The target is ferredoxin.

Target sequence: MVIITLQRDKCIGCNYCAEFAPEFFRMSKKDGKSVLLKSKDKKGFHTFKTPIPDAFEPCEKAAKACPVNIIDVKTT

Starting nanobody binder, numbered sequentially along the chain: QVQLVESGGGSVQPGGSLRLSCVVSGYTDDNYQTGWFRQVPGKGLEWVSGILIREDLPYYADSVKGRFTISQDNAKNTVYLQMNSLKPEDTAMYYCAARDLTYYRIGSENYWGKGTQVTVSS

A model of the two together, with the target as the first chain:
């Protein structure tokens, strides 16, 4: 199980999350901030869970590169 | 303790070039991110560029792509920002920042340098 969390309200719009993990992140044209696809929002933390192990590496790269440290990726 | 010391700022005419340096000390491994932010008086911080040290992977804000290049010299623990084709809107205080990637959490803070001024004017 791969669990991805995005705190999008602090996103600065660098686009690298969508470049590194295009299956999981898109940039909103409305506000220029990252959107975690198929996520559920709870108080500004957007979480998506997937059993697909191939989600880990691209999402971890997005998390490490994020200049404002708003992406978390973990496995269970 | 992690410390960051910037240098290389100065004044230049539009179209000119400058190279900023950031000496990073206090990390025991290469699993960290280093980057540059800038601030114009009266405005918030703007992210400019970053590099993943272990991966040697540079990345850039859209406003500086093709004009700025971030690189590193691990033997000197130094990160460079080569700034070419400078514009008046690049005028700002430039801050070096670093963040540990081994034990990071959402919201973990950067270590910051004290900044170096870049002024682009005719």
């Amino acid at each position: 199980m791969v669990i991805i969390t995005l705190q999008r309200d602090k996103c600065i719009g660098c686009n690298y999350c969508a470049e590194f993990a295009p299956e999981f992140f898109r940039m909103s044209k409305k506000d220029g901030k990252s959107v975690l696809l198929k996520s559920k929002d709870k108080k500004g933390f957007h979480t998506f869970k997937t059993p697909i192990p191939d989600a880990f590496e691209p999402c971890e790269k997005a998390a490490k590169a994020c200049p404002v440290n708003i992406i978390d990726v973990k496995t269970t | 303790q992690v410390q960051l010391v910037e240098s290389g700022g100065g004044s230049v005419q539009p179209g000119g070039s400058l190279r900023l340096s950031c000496v990073v000390s206090g990390y025991t491994d290469d699993n960290y991110q280093t980057g540059w932010f800038r601030q114009v008086p009266g405005k918030g911080l703007e992210w400019v560029s970053g590099i993943l040290i272990r991966e040697d992977l540079p990345y850039y804000a859209d406003s500086v792509k093709g004009r700025f290049t971030i690189s590193q010299d691990n033997a000197k623990n130094t990160v460079y920002l080569q700034m070419n084709s400078l514009k008046p809107e690049d005028t700002a205080m430039y801050y070096c920042a670093a963040r540990d990637l081994t034990y990071y959490r959402i919201g973990s803070e950067n270590y910051w340098g004290k900044g170096t001024q870049v002024t682009v004017s005719s």

All structures and binding effects here come from computational prediction, not from laboratory measurement.

Problem: After Q33L+G107F, does the binder bind more or less avidly?

Solution: Less avidly, the prediction suggests, with no reliable pose. Q33 in CDR1 hydrogen-bonds to the target backbone at K64, A65 and C66, which leucine's side chain cannot do. G107 in CDR3 shares a backbone hydrogen bond with target N69, where phenylalanine may be too bulky. Either mutation could be responsible.

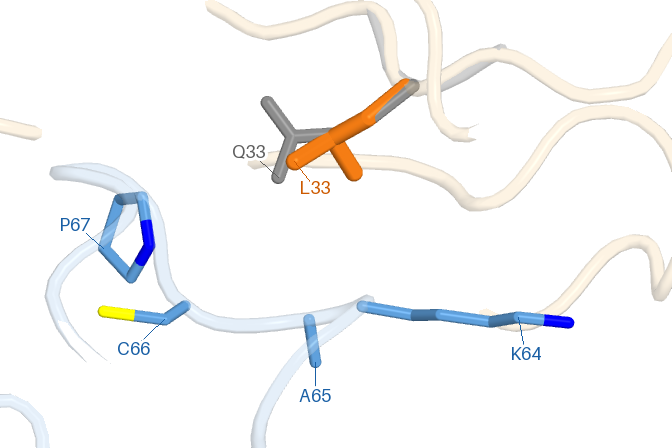
Q33L overlaid on the earlier pose near target K64 to P67, with the old side chain gray, the new orange and target residues blue. Only one of the repeated predictions is pictured each time, with dashes for its possible hydrogen bonds; the text goes by what most predictions agree on, which may be fewer bonds.

Problem: How would binding shift if the binder took on L57R?

Solution: It is predicted to weaken. L57 in CDR2 rests against target F20, whereas the arginine variant finds no convincing placement. A charged group may suit this hydrophobic contact poorly.

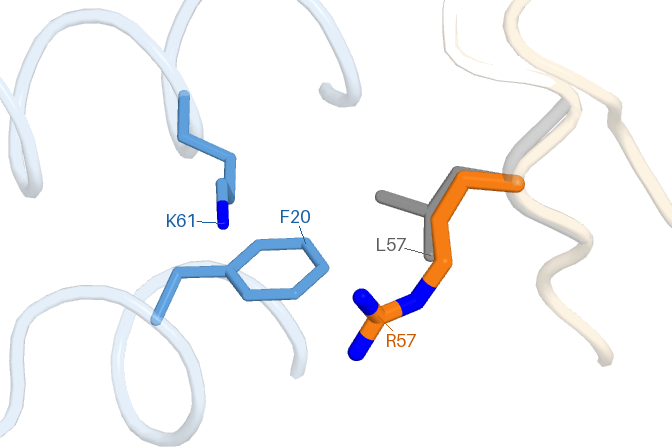
L57R overlaid on the earlier pose beside target F20 and K61.

Problem: Is the R105Y+G107E variant a stronger binder?

Solution: No, it is predicted to be weaker, and its pose is uncertain. Both original CDR3 residues hold target N69 through their backbones, so the replacements may disturb the loop's shape.

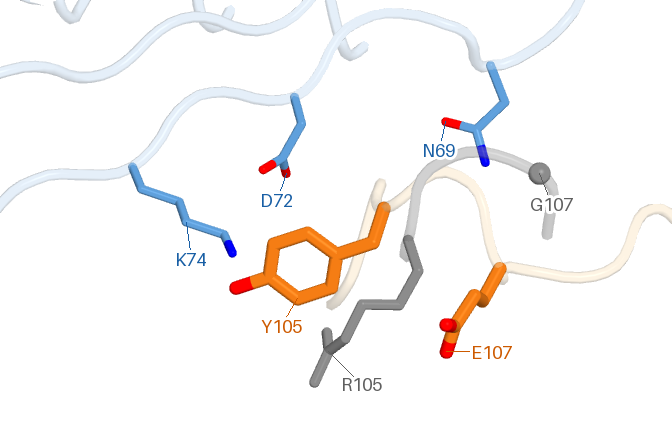
R105Y+G107E with target N69, D72 and K74.

Problem: How should L57E+Y59I rank against the incumbent, the best design so far?

Solution: Below it in predicted binding, with no dependable pose. In CDR2, Y59 lies against target Y16 and A65 and hydrogen-bonds to the A65 backbone. Isoleucine lacks its ring and hydroxyl, while E57 brings charge to the contact with target F20. Either could hurt.

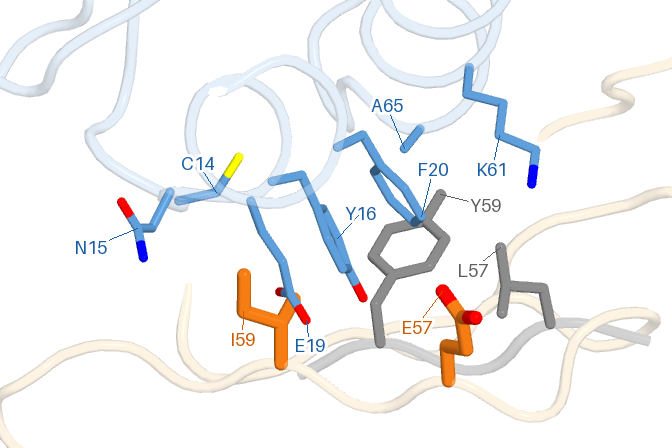
L57E+Y59I with target residues including Y16, F20 and A65.

Problem: After Q33K, does the binder bind more or less avidly?

Solution: More avidly, as modelled, and this becomes the incumbent. Lysine keeps the hydrogen bonds to the target's K64 and C66 backbone, gives up A65 and reaches N69. Its long, positively charged side chain plausibly suits these oxygen acceptors. Binder N110 also gains a bond to target N69, while binder R99 loses its bond to C66 and R105 its bond to N69.

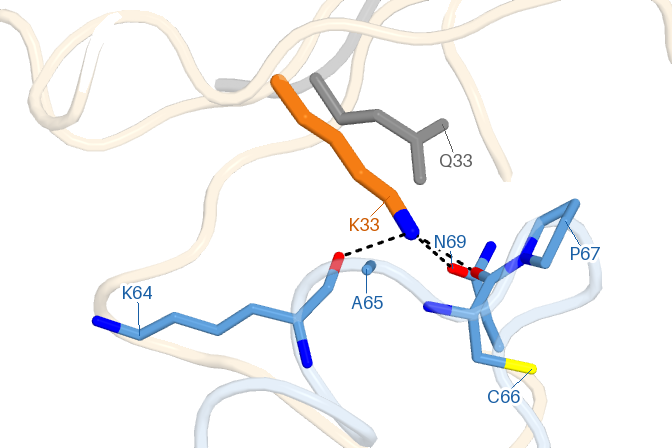
Q33K with target K64 to P67 and N69.

Problem: How would binding shift with Y59N?

Solution: It is predicted to weaken sharply, leaving no trustworthy pose. Asparagine is probably too short to replace tyrosine's packing on target Y16 and A65 or its hydrogen bond to the A65 backbone.

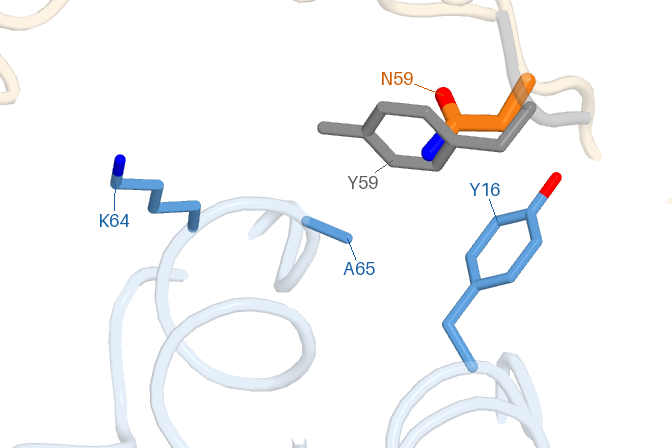
Y59N with target Y16, K64 and A65.

Problem: Is L57R+L101R a stronger binder?

Solution: No, it is predicted to be far weaker and has no clear pose. L57 now touches target F20 and K61, and L101 in CDR3 leans on target K64. Arginines may be repelled by these lysines, though only L57R has been tried alone.

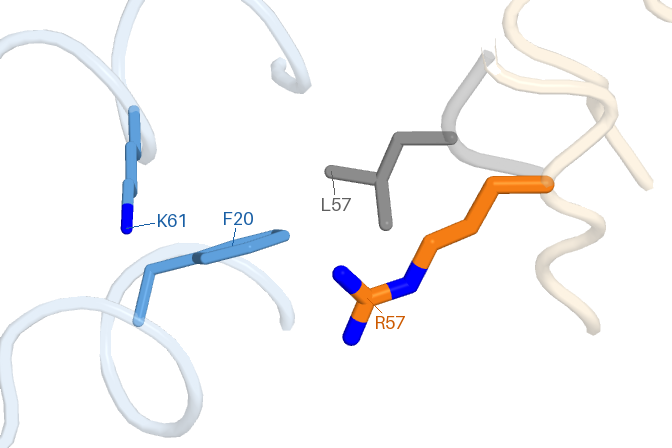
L57R beside target F20 and K61.

Problem: How should L52Y rank against the incumbent?

Solution: Far below it in computed binding. L52 in CDR2 sits against target K64, and the tyrosine variant cannot be placed with confidence. The space may be too tight for a ring.

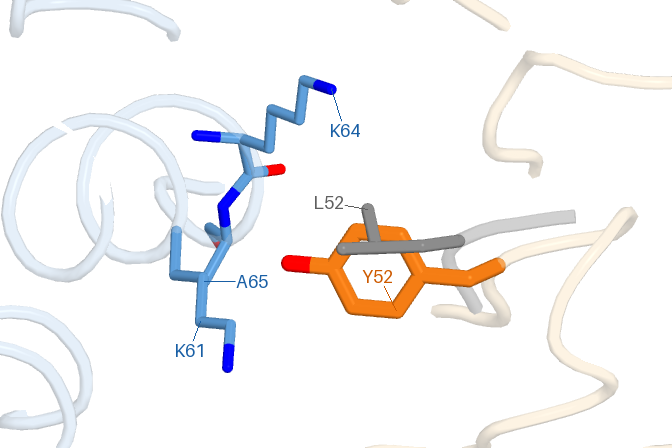
L52Y with target K61, K64 and A65.

Problem: After Y59H+L101N, does the binder bind more or less avidly?

Solution: Less avidly, by prediction. H59 still meets target Y16 and adds F20, but loses the packing and hydrogen bond at A65. N101 retains the contact with target K64. Elsewhere, binder Y104 trades target N69 and I71 for a bond to E60, among other adjustments. The lost tyrosine bond at 59 is a plausible but unproven cause.

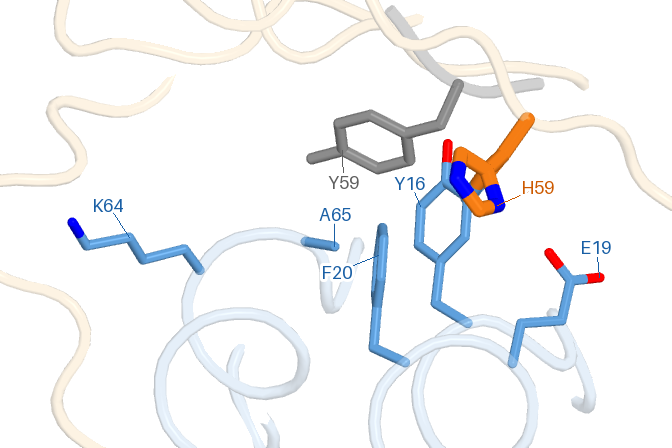
Y59H with target residues including Y16, F20 and A65.

Problem: How would binding shift with Y104L?

Solution: It is expected to strengthen, making this the incumbent. Y104 in CDR3 hydrogen-bonds to the target backbone at A63 and I71 and touches A63, N69, I71 and D72. Leucine instead nestles against A63 and K64. It may fit this helix more comfortably, although the contacts alone do not explain the gain.

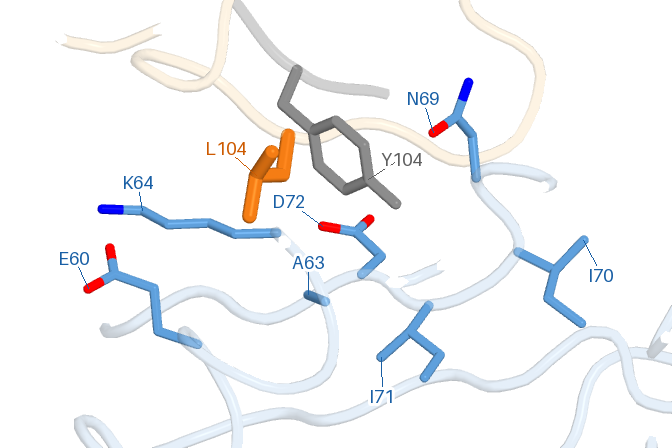
Y104L with target residues including A63, K64 and I71.

Problem: Is N110W a stronger binder?

Solution: No, its predicted binding is weaker. This CDR3 position exchanges a hydrogen bond with target N69 for packing and a backbone hydrogen bond at P67, while binder G107 and S108 gain bonds to N69. These contacts leave the decline unexplained.

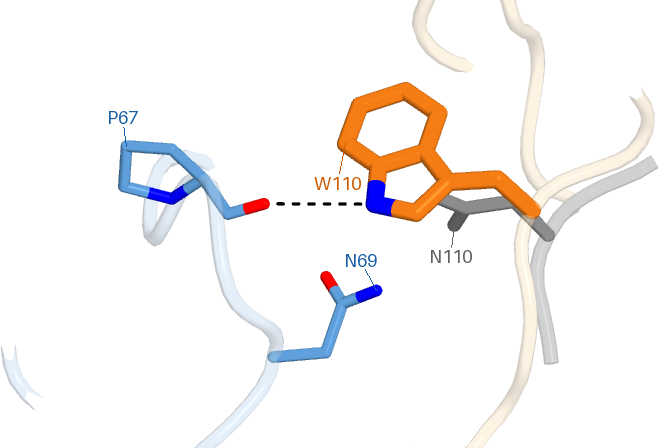
N110W with target P67 and N69.

Problem: How should K33F rank against the incumbent?

Solution: Far below it in predicted binding, without a credible pose. Phenylalanine cannot donate lysine's hydrogen bonds to target K64, C66 and N69, and probably covers their oxygens without satisfying them.

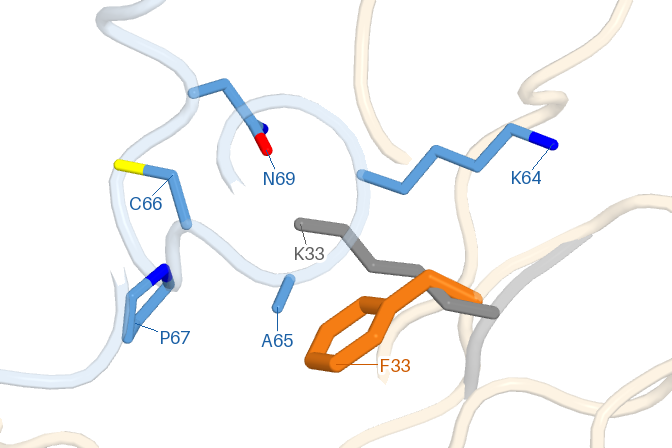
K33F overlaid on the earlier pose near target K64, C66 and N69.

Problem: After G107S, does the binder bind more or less avidly?

Solution: Apparently neither; modelled binding is about unchanged, and G107 stays. Glycine now only grazes target N69 and serine makes no lasting contact, so little seems at stake.

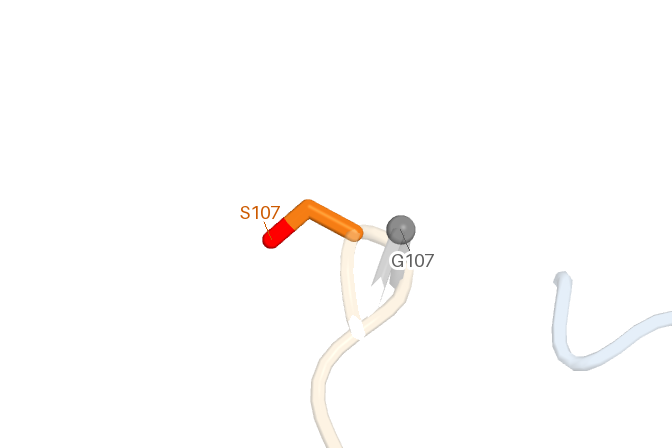
G107S, with no target residue close enough to draw.

Problem: How would binding shift with K33Q+L52G?

Solution: It is predicted to weaken greatly, with no settled pose. Glutamine undoes the earlier favorable mutation, and glycine removes the side chain resting on target K64. Since the starting design holds a pose with Q33, losing L52 probably contributes.

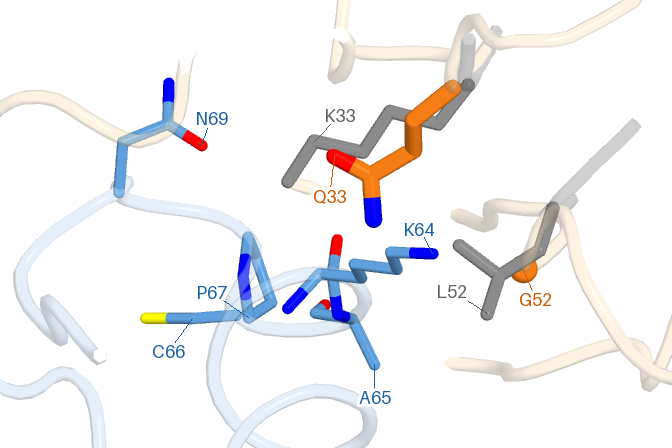
K33Q+L52G overlaid on the earlier pose near target K64 to P67 and N69.

Problem: Is R99Q+G107D a stronger binder?

Solution: No, it is computed to be weaker. In CDR3, Q99 keeps arginine's hydrogen bond to target N69 but not its packing, while D107 forms a salt bridge with target K10. Binder L104 moves from target A63 and K64 to N69, and N110 loses its bond to N69. These losses seem to outweigh the new charge pair.

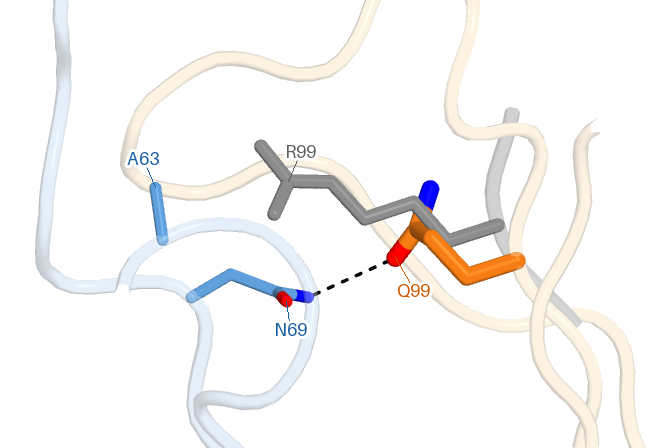
R99Q with target A63 and N69.

Problem: How should E55D rank against the incumbent?

Solution: About level in predicted binding, so E55 stays. The shorter aspartate loses this CDR2 position's salt bridge with target K64, suggesting that the bridge contributes little.

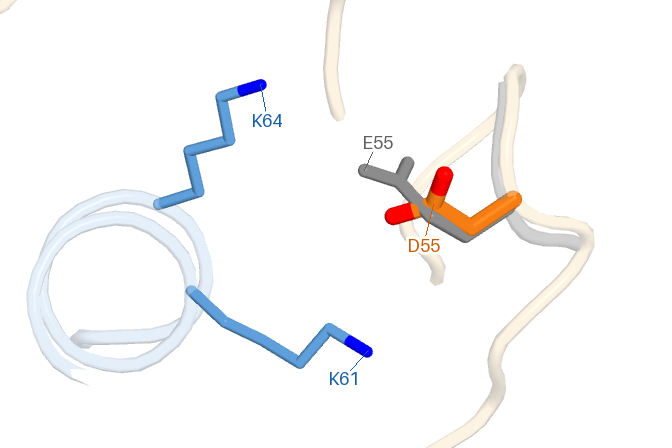
E55D with target K61 and K64.

Problem: After S108I+N110Y, does the binder bind more or less avidly?

Solution: More avidly, the prediction suggests, and the pair joins the incumbent. Y110 replaces asparagine's bond to target N69 with one to the P67 backbone and lies against both P67 and N69. Tryptophan packs on P67 alone, so tyrosine may cover this loop better. I108, like serine, only brushes target N69, but its share of the gain cannot be separated.

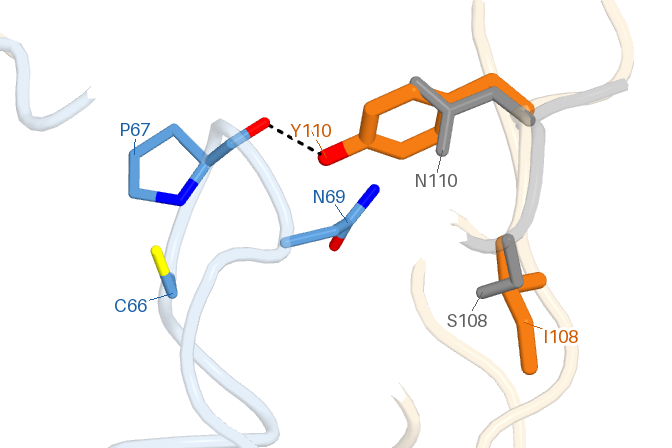
S108I+N110Y with target C66, P67 and N69.

Problem: How would binding shift with R99S+L101Y?

Solution: It is predicted to weaken greatly. Serine scarcely reaches target N69, losing arginine's hydrogen bond and packing, while Y101 meets target K64 as leucine does. Binder L104 also loses K64, and Y110 loses N69. Shortening residue 99 is a plausible cause, though neither mutation is tried alone.

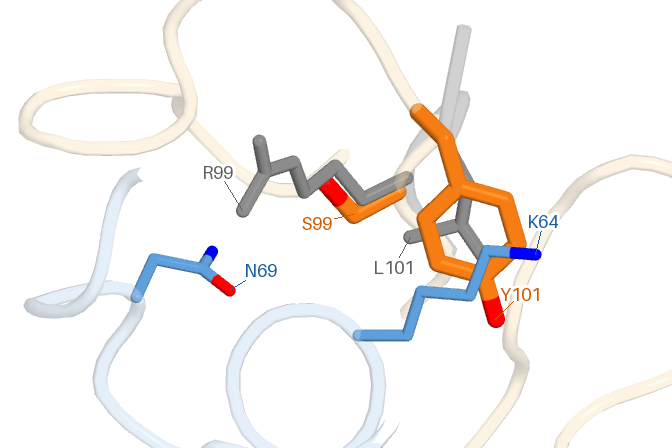
R99S+L101Y with target K64 and N69.

The best design carries Q33K+Y104L+S108I+N110Y. Its predicted binding is far better than the starting design's, and its modelled interface is moderately confident.

Final sequence: QVQLVESGGGSVQPGGSLRLSCVVSGYTDDNYKTGWFRQVPGKGLEWVSGILIREDLPYYADSVKGRFTISQDNAKNTVYLQMNSLKPEDTAMYYCAARDLTYLRIGIEYYWGKGTQVTVSS

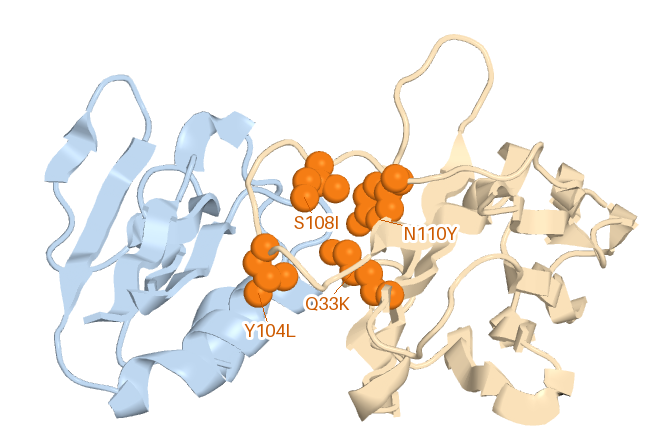
The final complex, with the target pale blue, the binder pale orange and the mutated side chains as orange spheres.

The predictions favor a binder that grips the target's E60 to A65 helix and the following loop through N69. They favor a long hydrogen-bond donor at binder position 33, with lysine reaching the K64 and C66 backbone and N69. Tyrosine suits position 59, against target Y16 and A65, and leucines at 52, 57, 101 and 104 cover target F20 and the helix. Around target P67 and N69, the preferred design keeps R99 and pairs Y110 with I108. Binder W47, against target I12, Y16 and P67, and I106, against target T5, F45 and I70 to D72, also carry the interface but remain untested.

The predictions disfavor phenylalanine at binder position 33, tyrosine at 52, arginine at 57, asparagine at 59 and tryptophan at 110. Shortening R99 also looks risky, though that evidence comes only from paired mutations. Salt bridges appear to matter less here than well-fitted packing and hydrogen bonds to the target's backbone.